Substitutions at the interface of a minibinder and a DUF7352 protein

The target is a DUF7352 domain-containing protein, or possibly one domain of it: MTDNHTIWKFTILVEDEVEIAIRHGKFVRWLPHGDAVLRHQQIDGLQIDEHVIELWAVVEPHPGVVERRTVHVRGTGHPLGHVGEHIATLRDGIFVWHVFDQVPPTPRRLGSSKPDPRDVNPLASR

The starting design is a minibinder of 69 residues: MTREEIIAKLRKILQELYKDKPDLYFVFKLDGNRVHLRSARTKELFDRYVKEYGKTGLVLKTEEVLEPQ

A model of the two together, with the target as the first chain:
């Protein structure tokens, strides 16, 4: 079932943990590449050049589906912690960013794991 | 546009577009009406940005933009 795959770009700010929403598509895998670039915006007469990270993923387009992936970003020499599988290392001027994919469990029950009824948090009723 | 007008517009941008990122520090380098924006989650990275941008232009930090002058 790979004949419906394509590649999408995802743009994030430089943060140590970012949740990426993949709308109208199922996540397949990250490509092992990323770029630190400027995102050019014009807001209220100012030209804003944001420093961002671009990542690319293979996805299967699927209307109405939303999946979420968490990625972690670390600078060289910074504490690593629990970050998952390496996606890419990219240069941003004098900075170097290492980007990791927090890989969830095998997808047979991805996002469908039910909480234990005894562990349901009442504050999660939104 | 004047520096004061630019700061007022940046204040709006922070308050409206980035209000859901209270843990980020923002650094702005001004060059006429062009603004370079970097963000940082840690103070250490923020301080590196402030130092690097200060070599080449006027730098404003989040707190300078949010505080009326």

The site centres on an exposed target strand running from L46 to H51, with which the binder's second strand pairs through backbone hydrogen bonds. The binder's first helix covers the target's I43, L46 and I48, and its second helix meets the aromatic F95 and W97. Acidic target residues, including E15, D16, D49 and D92, border these nonpolar patches. All structures here are modelled, and every outcome is predicted from them rather than measured.

What does K21N+L45E do to the starting design? Predicted binding is far weaker, and the pair is dropped. The binder's K21 forms a salt bridge with the target's E15, while L45 rests on the target's F95 and W97. The variant cannot be placed reliably, but removing a charge pair and putting an acid against aromatic rings could both be costly.

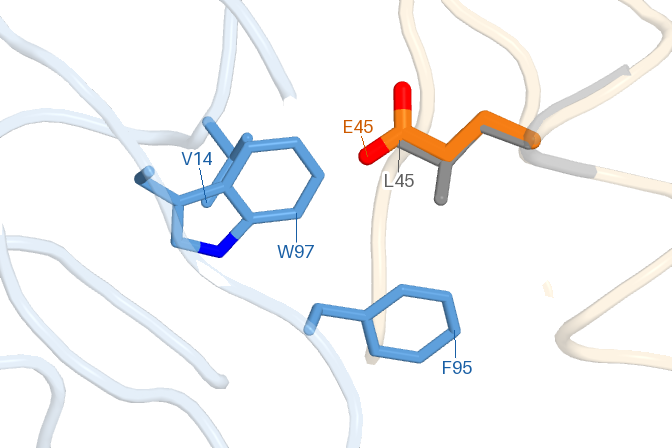
L45E laid onto the earlier pose near the target's V14, F95 and W97, with the old side chain gray, the new one orange and target residues blue. In every panel, a dashed line is a polar contact in that particular model; the text goes by what most predictions agree on, which may be fewer bonds.

How does L10E+R34Q fare? It also ranks far lower, with no trustworthy placement. In the starting binder, L10 touches the target's L46 and R34 pairs with the target's D49. Again a nonpolar residue gains a charge and a salt bridge loses its positive partner, so either could be responsible.

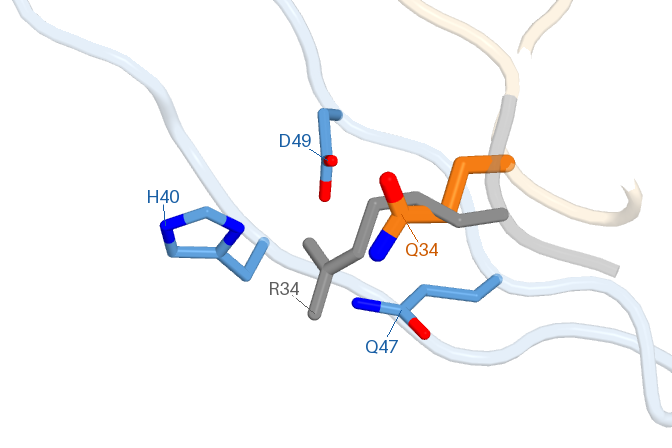
R34Q beside the target's H40, Q47 and D49.

What about K9Y+Y53W? It underperforms in silico. Y9 keeps the lysine's hydrogen bond to the target's D44 backbone and adds bonds to the D44 side chain and I43 backbone. W53 lies against the target's H51 without the tyrosine's hydrogen bond, and the binder's L10 leaves the target's L46. These losses may outweigh the new bonds.

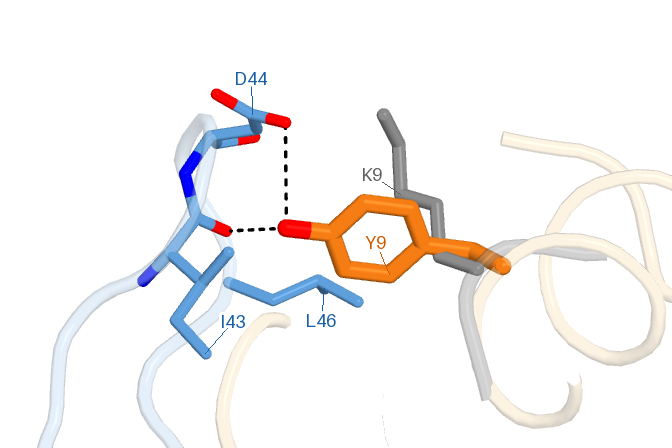
K9Y with the target's I43, D44 and L46, the old binder laid onto the new pose.

How does the second helix take Y49K+E52R? The pair is expected to hurt, so the starting design stays. Y49 sits against the target's F95, and E52 only grazes the target's I94. The variant's position is uncertain, though positive charges plausibly suit this nonpolar patch poorly.

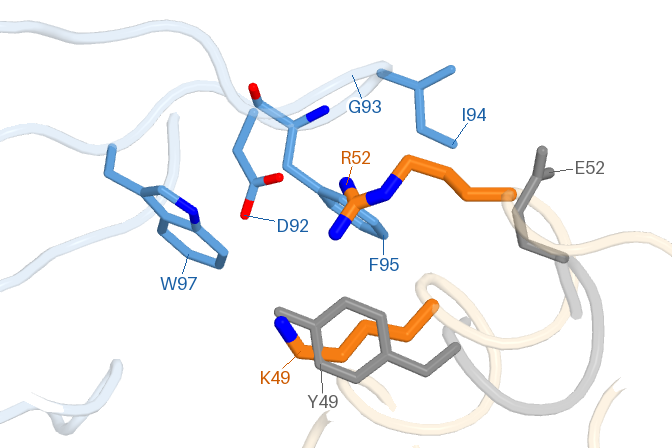
Y49K+E52R laid onto the earlier pose near the target's D92, I94, F95 and W97.

What comes of L17M+L24Y? It is predicted to bind more tightly and becomes the best design so far. Position 17 skims the target's I43 with either side chain. In a binder loop, Y24 keeps the leucine's contact with the target's E15 and adds a hydrogen bond, which a leucine side chain cannot offer. Elsewhere, the binder's R34 and R48 gain hydrogen bonds to the target's Q47 and H78, although some nonpolar contacts fade.

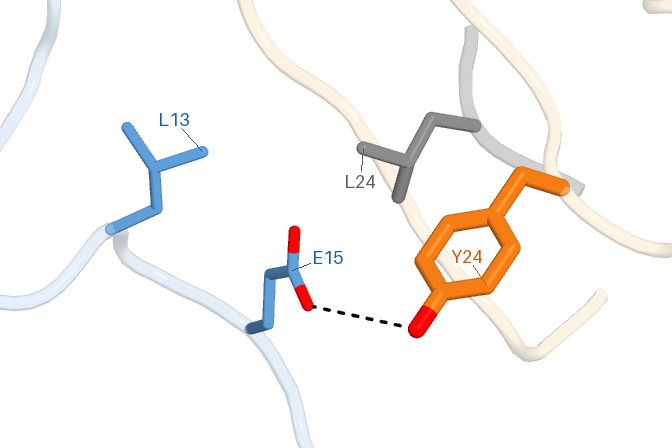
L24Y next to the target's L13 and E15.

Where does V35F+R38Y, in the pairing strand, rank? Lower than the best design so far. F35 retains the backbone bonds to the target's Q47 and D49 and reaches L46 as well as I48. Y38 still bonds to the target's H51 but gives up the arginine's salt bridge with D92 and contact with F95. That may be the cost, though the binder's N33 also loses its backbone bond to Q47.

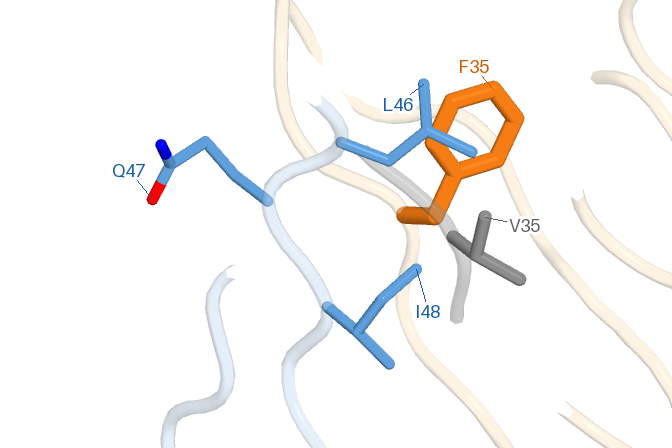
V35F against the target's L46, Q47 and I48.

What follows from M17L+N33D? Predicted binding is about the same, and the pair is not kept. Neither new residue holds a lasting contact, and the bond from the binder's N33 to the target's Q47 disappears. Since restoring leucine at 17 shows no clear cost here, Y24 is the likelier source of the earlier gain.

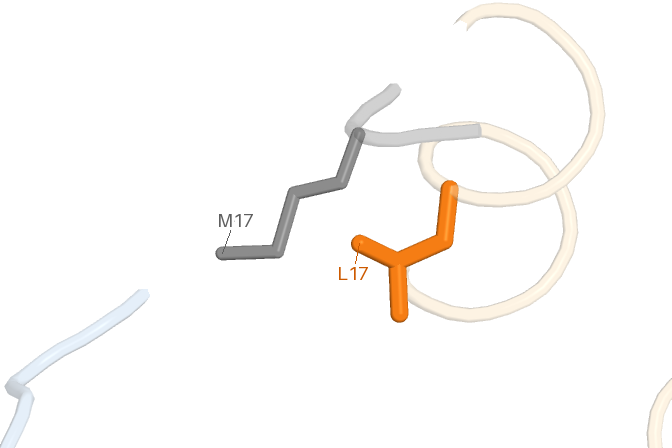
M17L, the old binder laid onto the new pose, with no target residue near enough to draw.

What does K21Y do alone? It ranks lower. By now the loop residue K21 has no stable partner, whereas the tyrosine reaches V120 and P122 near the end of the target chain. The contacts do not explain the decline.

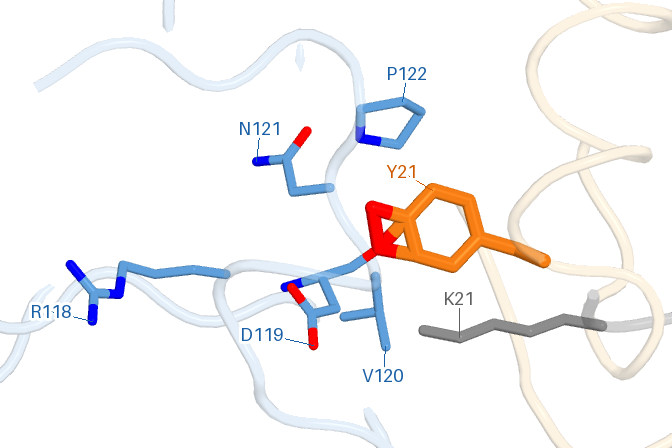
K21Y near the target's R118 through P122.

And L45F alone? It outperforms the best design so far in silico and is carried forward. At this stage the leucine, in the second helix, touches only the target's W97. Phenylalanine keeps that contact and extends to V14, E15, D16, V73 and H78. The larger ring appears to fill a partly nonpolar hollow, which would also fit the poor showing of the pair containing L45E.

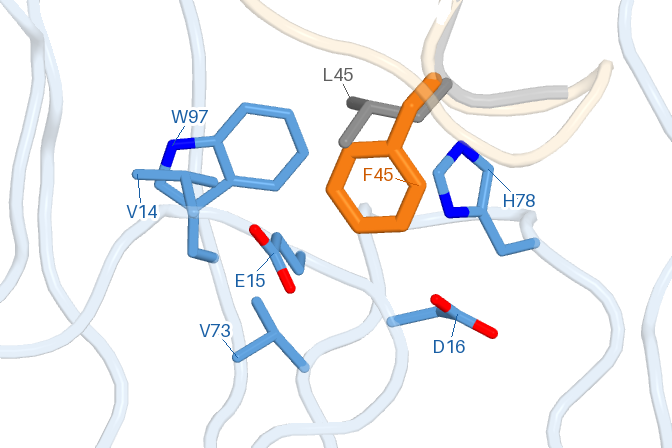
L45F among the target's V14, E15, D16, V73, H78 and W97, the old binder laid onto the new pose.

How does Y18P+R48E compare? It is predicted to bind much more weakly, and the binder shifts on the target. Y18 touches the target's L13 and hydrogen-bonds to E50; proline does neither and may distort the first helix. R48 lies along the target's G75, H78, F95 and W97 and bonds to H78 and the T76 backbone. The shorter glutamate keeps only the H78 bond and the F95 contact. Both substitutions are plausible causes.

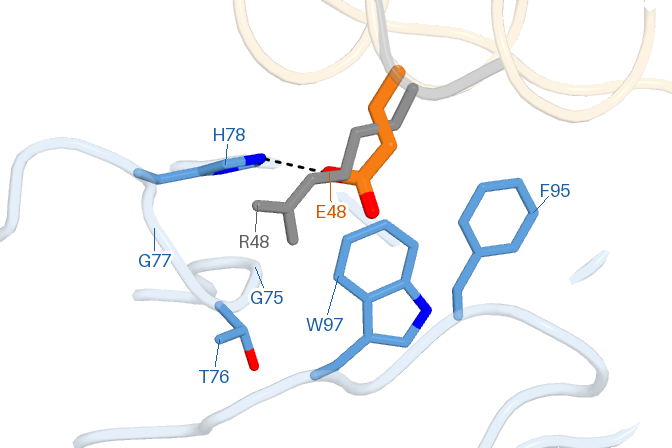
R48E with the target's G75 through H78, F95 and W97.

What is the effect of S39L+Y49F? Predicted binding is stronger, and both substitutions are kept. Position 39, on the second strand, remains at the fringe of the target's L13 and V14. F49 holds the tyrosine's contacts with the target's F95 and W97 and adds V14. Shedding the hydroxyl may let the ring settle into nonpolar surroundings, but this step does not separate the two changes.

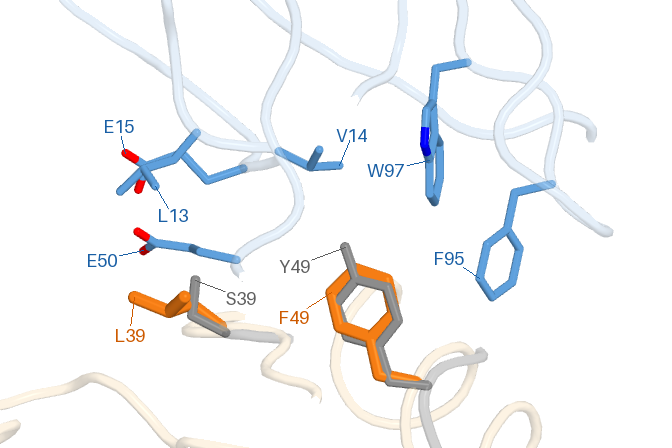
S39L+Y49F near the target's L13, V14, E50, F95 and W97.

How does T42S rank? About level, so threonine stays. This binder loop residue trades a packing contact with the target's D16 for a hydrogen bond to it, apparently an even exchange.

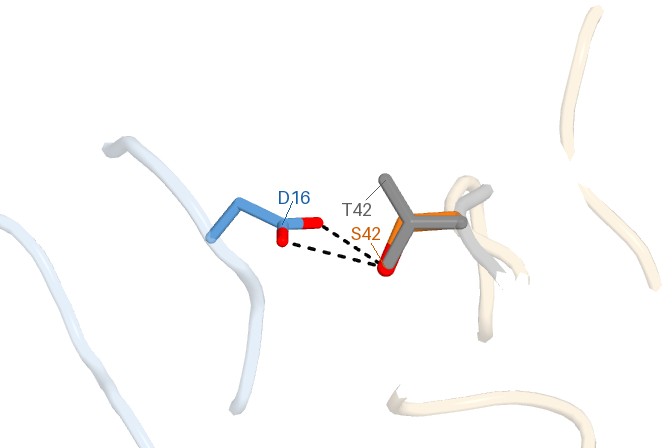
T42S beside the target's D16.

What happens with K21H+F49M? It underperforms badly in silico, and the binder moves. Position 21 has only a marginal contact with the target's E15 to lose. M49, however, keeps none of the ring's hold on the target's V14, F95 and W97, and the binder's F45 slips off V73. Replacing a flat, rigid ring with a flexible chain is the likelier cause.

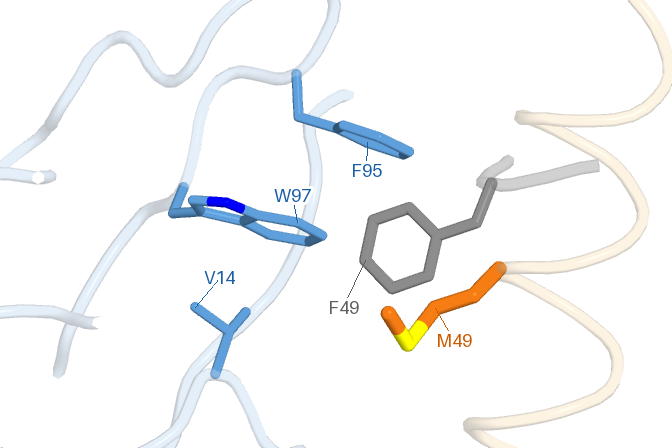
F49M with the target's V14, F95 and W97.

Where does I6K+K21Y land? It ranks about the same and is not adopted. In the first helix, K6 touches the target's L46 as isoleucine does, presumably through its hydrocarbon stem. Y21 finds no lasting partner this time, and the penalty seen for K21Y alone does not show in this setting.

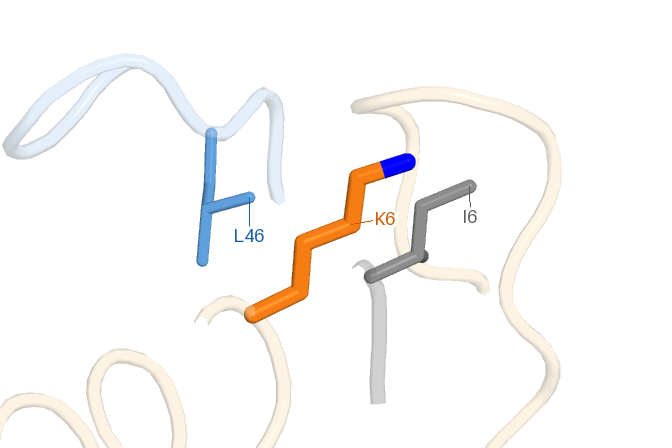
I6K against the target's L46.

What does F28A+T42S change? Predicted binding hardly moves, and the design stays as it is. Position 28, in the binder's first strand, has no regular contact with the target as either residue, and S42 again bonds to the target's D16.

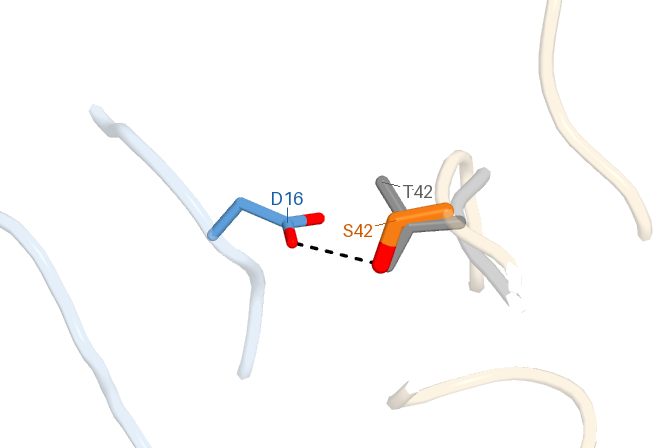
T42S and the target's D16.

How does the pairing strand respond to L37N+R38A? The variant ranks far lower and cannot be positioned with confidence. L37 covers the target's I48 and shares a backbone bond with D49, while R38 lies against the target's H51 and F95 and pairs with D92. Asparagine is polar and less suited to strands, and alanine has neither reach nor charge, so together they probably undermine the centre of the interface.

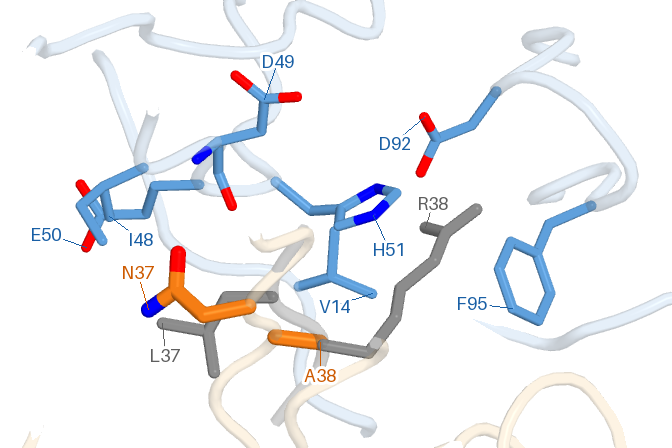
L37N+R38A near the target's I48, D49, H51, D92 and F95.

What about T42S+K55E? It performs much the same in silico and is left behind. S42 makes its usual bond to the target's D16. The binder's loop position 55 has no consistent partner, which probably explains why reversing its charge matters little.

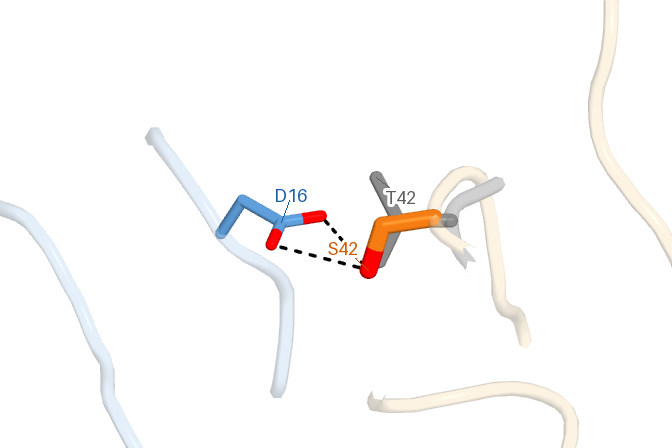
T42S shown with the target's D16.

How does R41E+F45M fare? It is expected to hurt greatly. The binder's R41 hovers near the target's acidic E15, D16 and E17, and glutamate there brings a negative charge close to E15 and D16. M45 retains the target's H78 and W97 but loses V14, E15, D16 and V73. Repulsion and a less well filled hollow may both contribute.

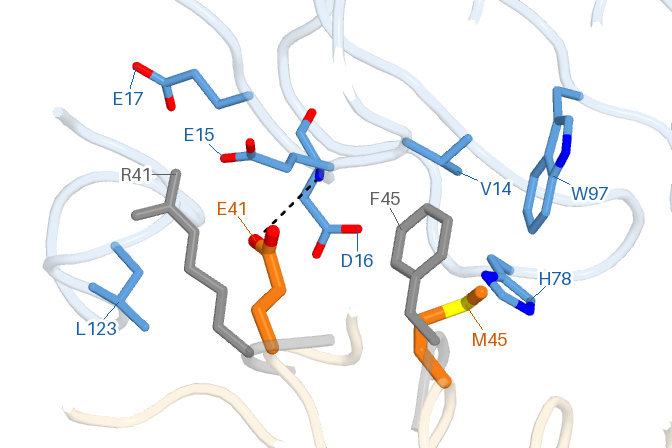
R41E+F45M near the target's V14 through E17, H78 and W97.

What results from I6K+T42S? Predicted binding is essentially unchanged, and neither is kept. K6 now only brushes the target's L46, and S42 bonds to the target's D16. Both positions seem tolerant of these swaps.

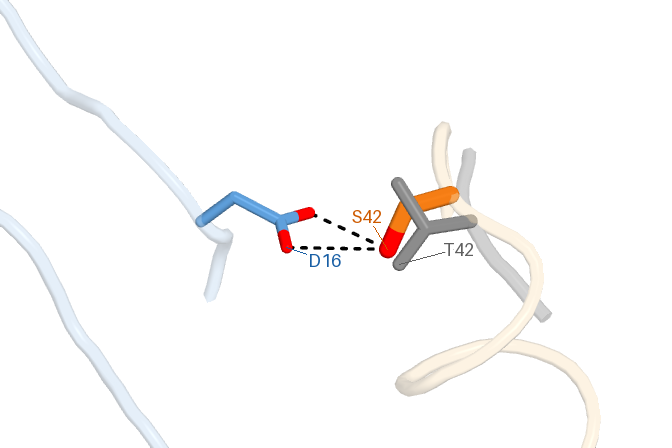
T42S next to the target's D16.

The best design overall carries L17M+L24Y+S39L+L45F+Y49F. It ranks far higher than the start, and its interface is modelled with confidence.

Its sequence is: MTREEIIAKLRKILQEMYKDKPDYYFVFKLDGNRVHLRLARTKEFFDRFVKEYGKTGLVLKTEEVLEPQ

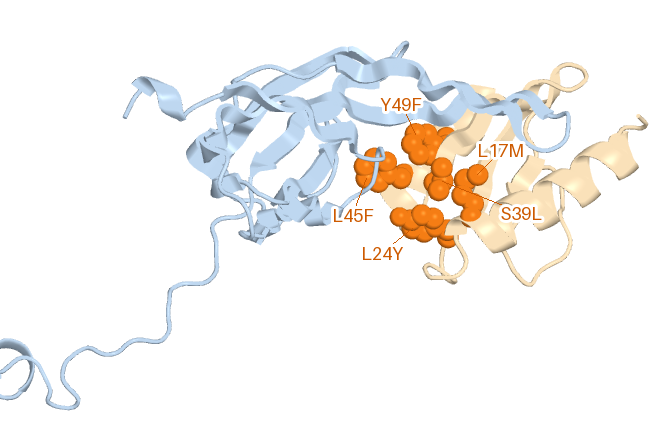
The whole final complex, with the target pale blue, the binder pale orange and side chains that differ from the start as orange spheres.

For this target, the predictions favor a binder strand that pairs with the target's Q47 and D49, with nonpolar V35 and L37 over the target's I48 and arginines at 34 and 38 to meet its D49 and D92. On the first helix, the binder's L10 and I13 supply nonpolar cover for the target's L46 and I43. On the second, the favored arrangement is phenylalanine at 45 and 49, set into the patch around the target's V14, F95 and W97, with the long R48 alongside. The evidence is cleanest for F45, which was tested alone. The binder's Y18 and Y24 offer hydrogen bonds to the target's E50 and E15.

The predictions disfavor variants that put charge at binder positions 10, 45 or 49, trade either phenylalanine for methionine, remove the interface arginines, put proline at 18, or place an acid at 41 beside the target's acidic loop. These warnings come from paired substitutions, so individual blame is an inference. Binder positions 6, 28, 42 and 55 appear to leave more room for variation.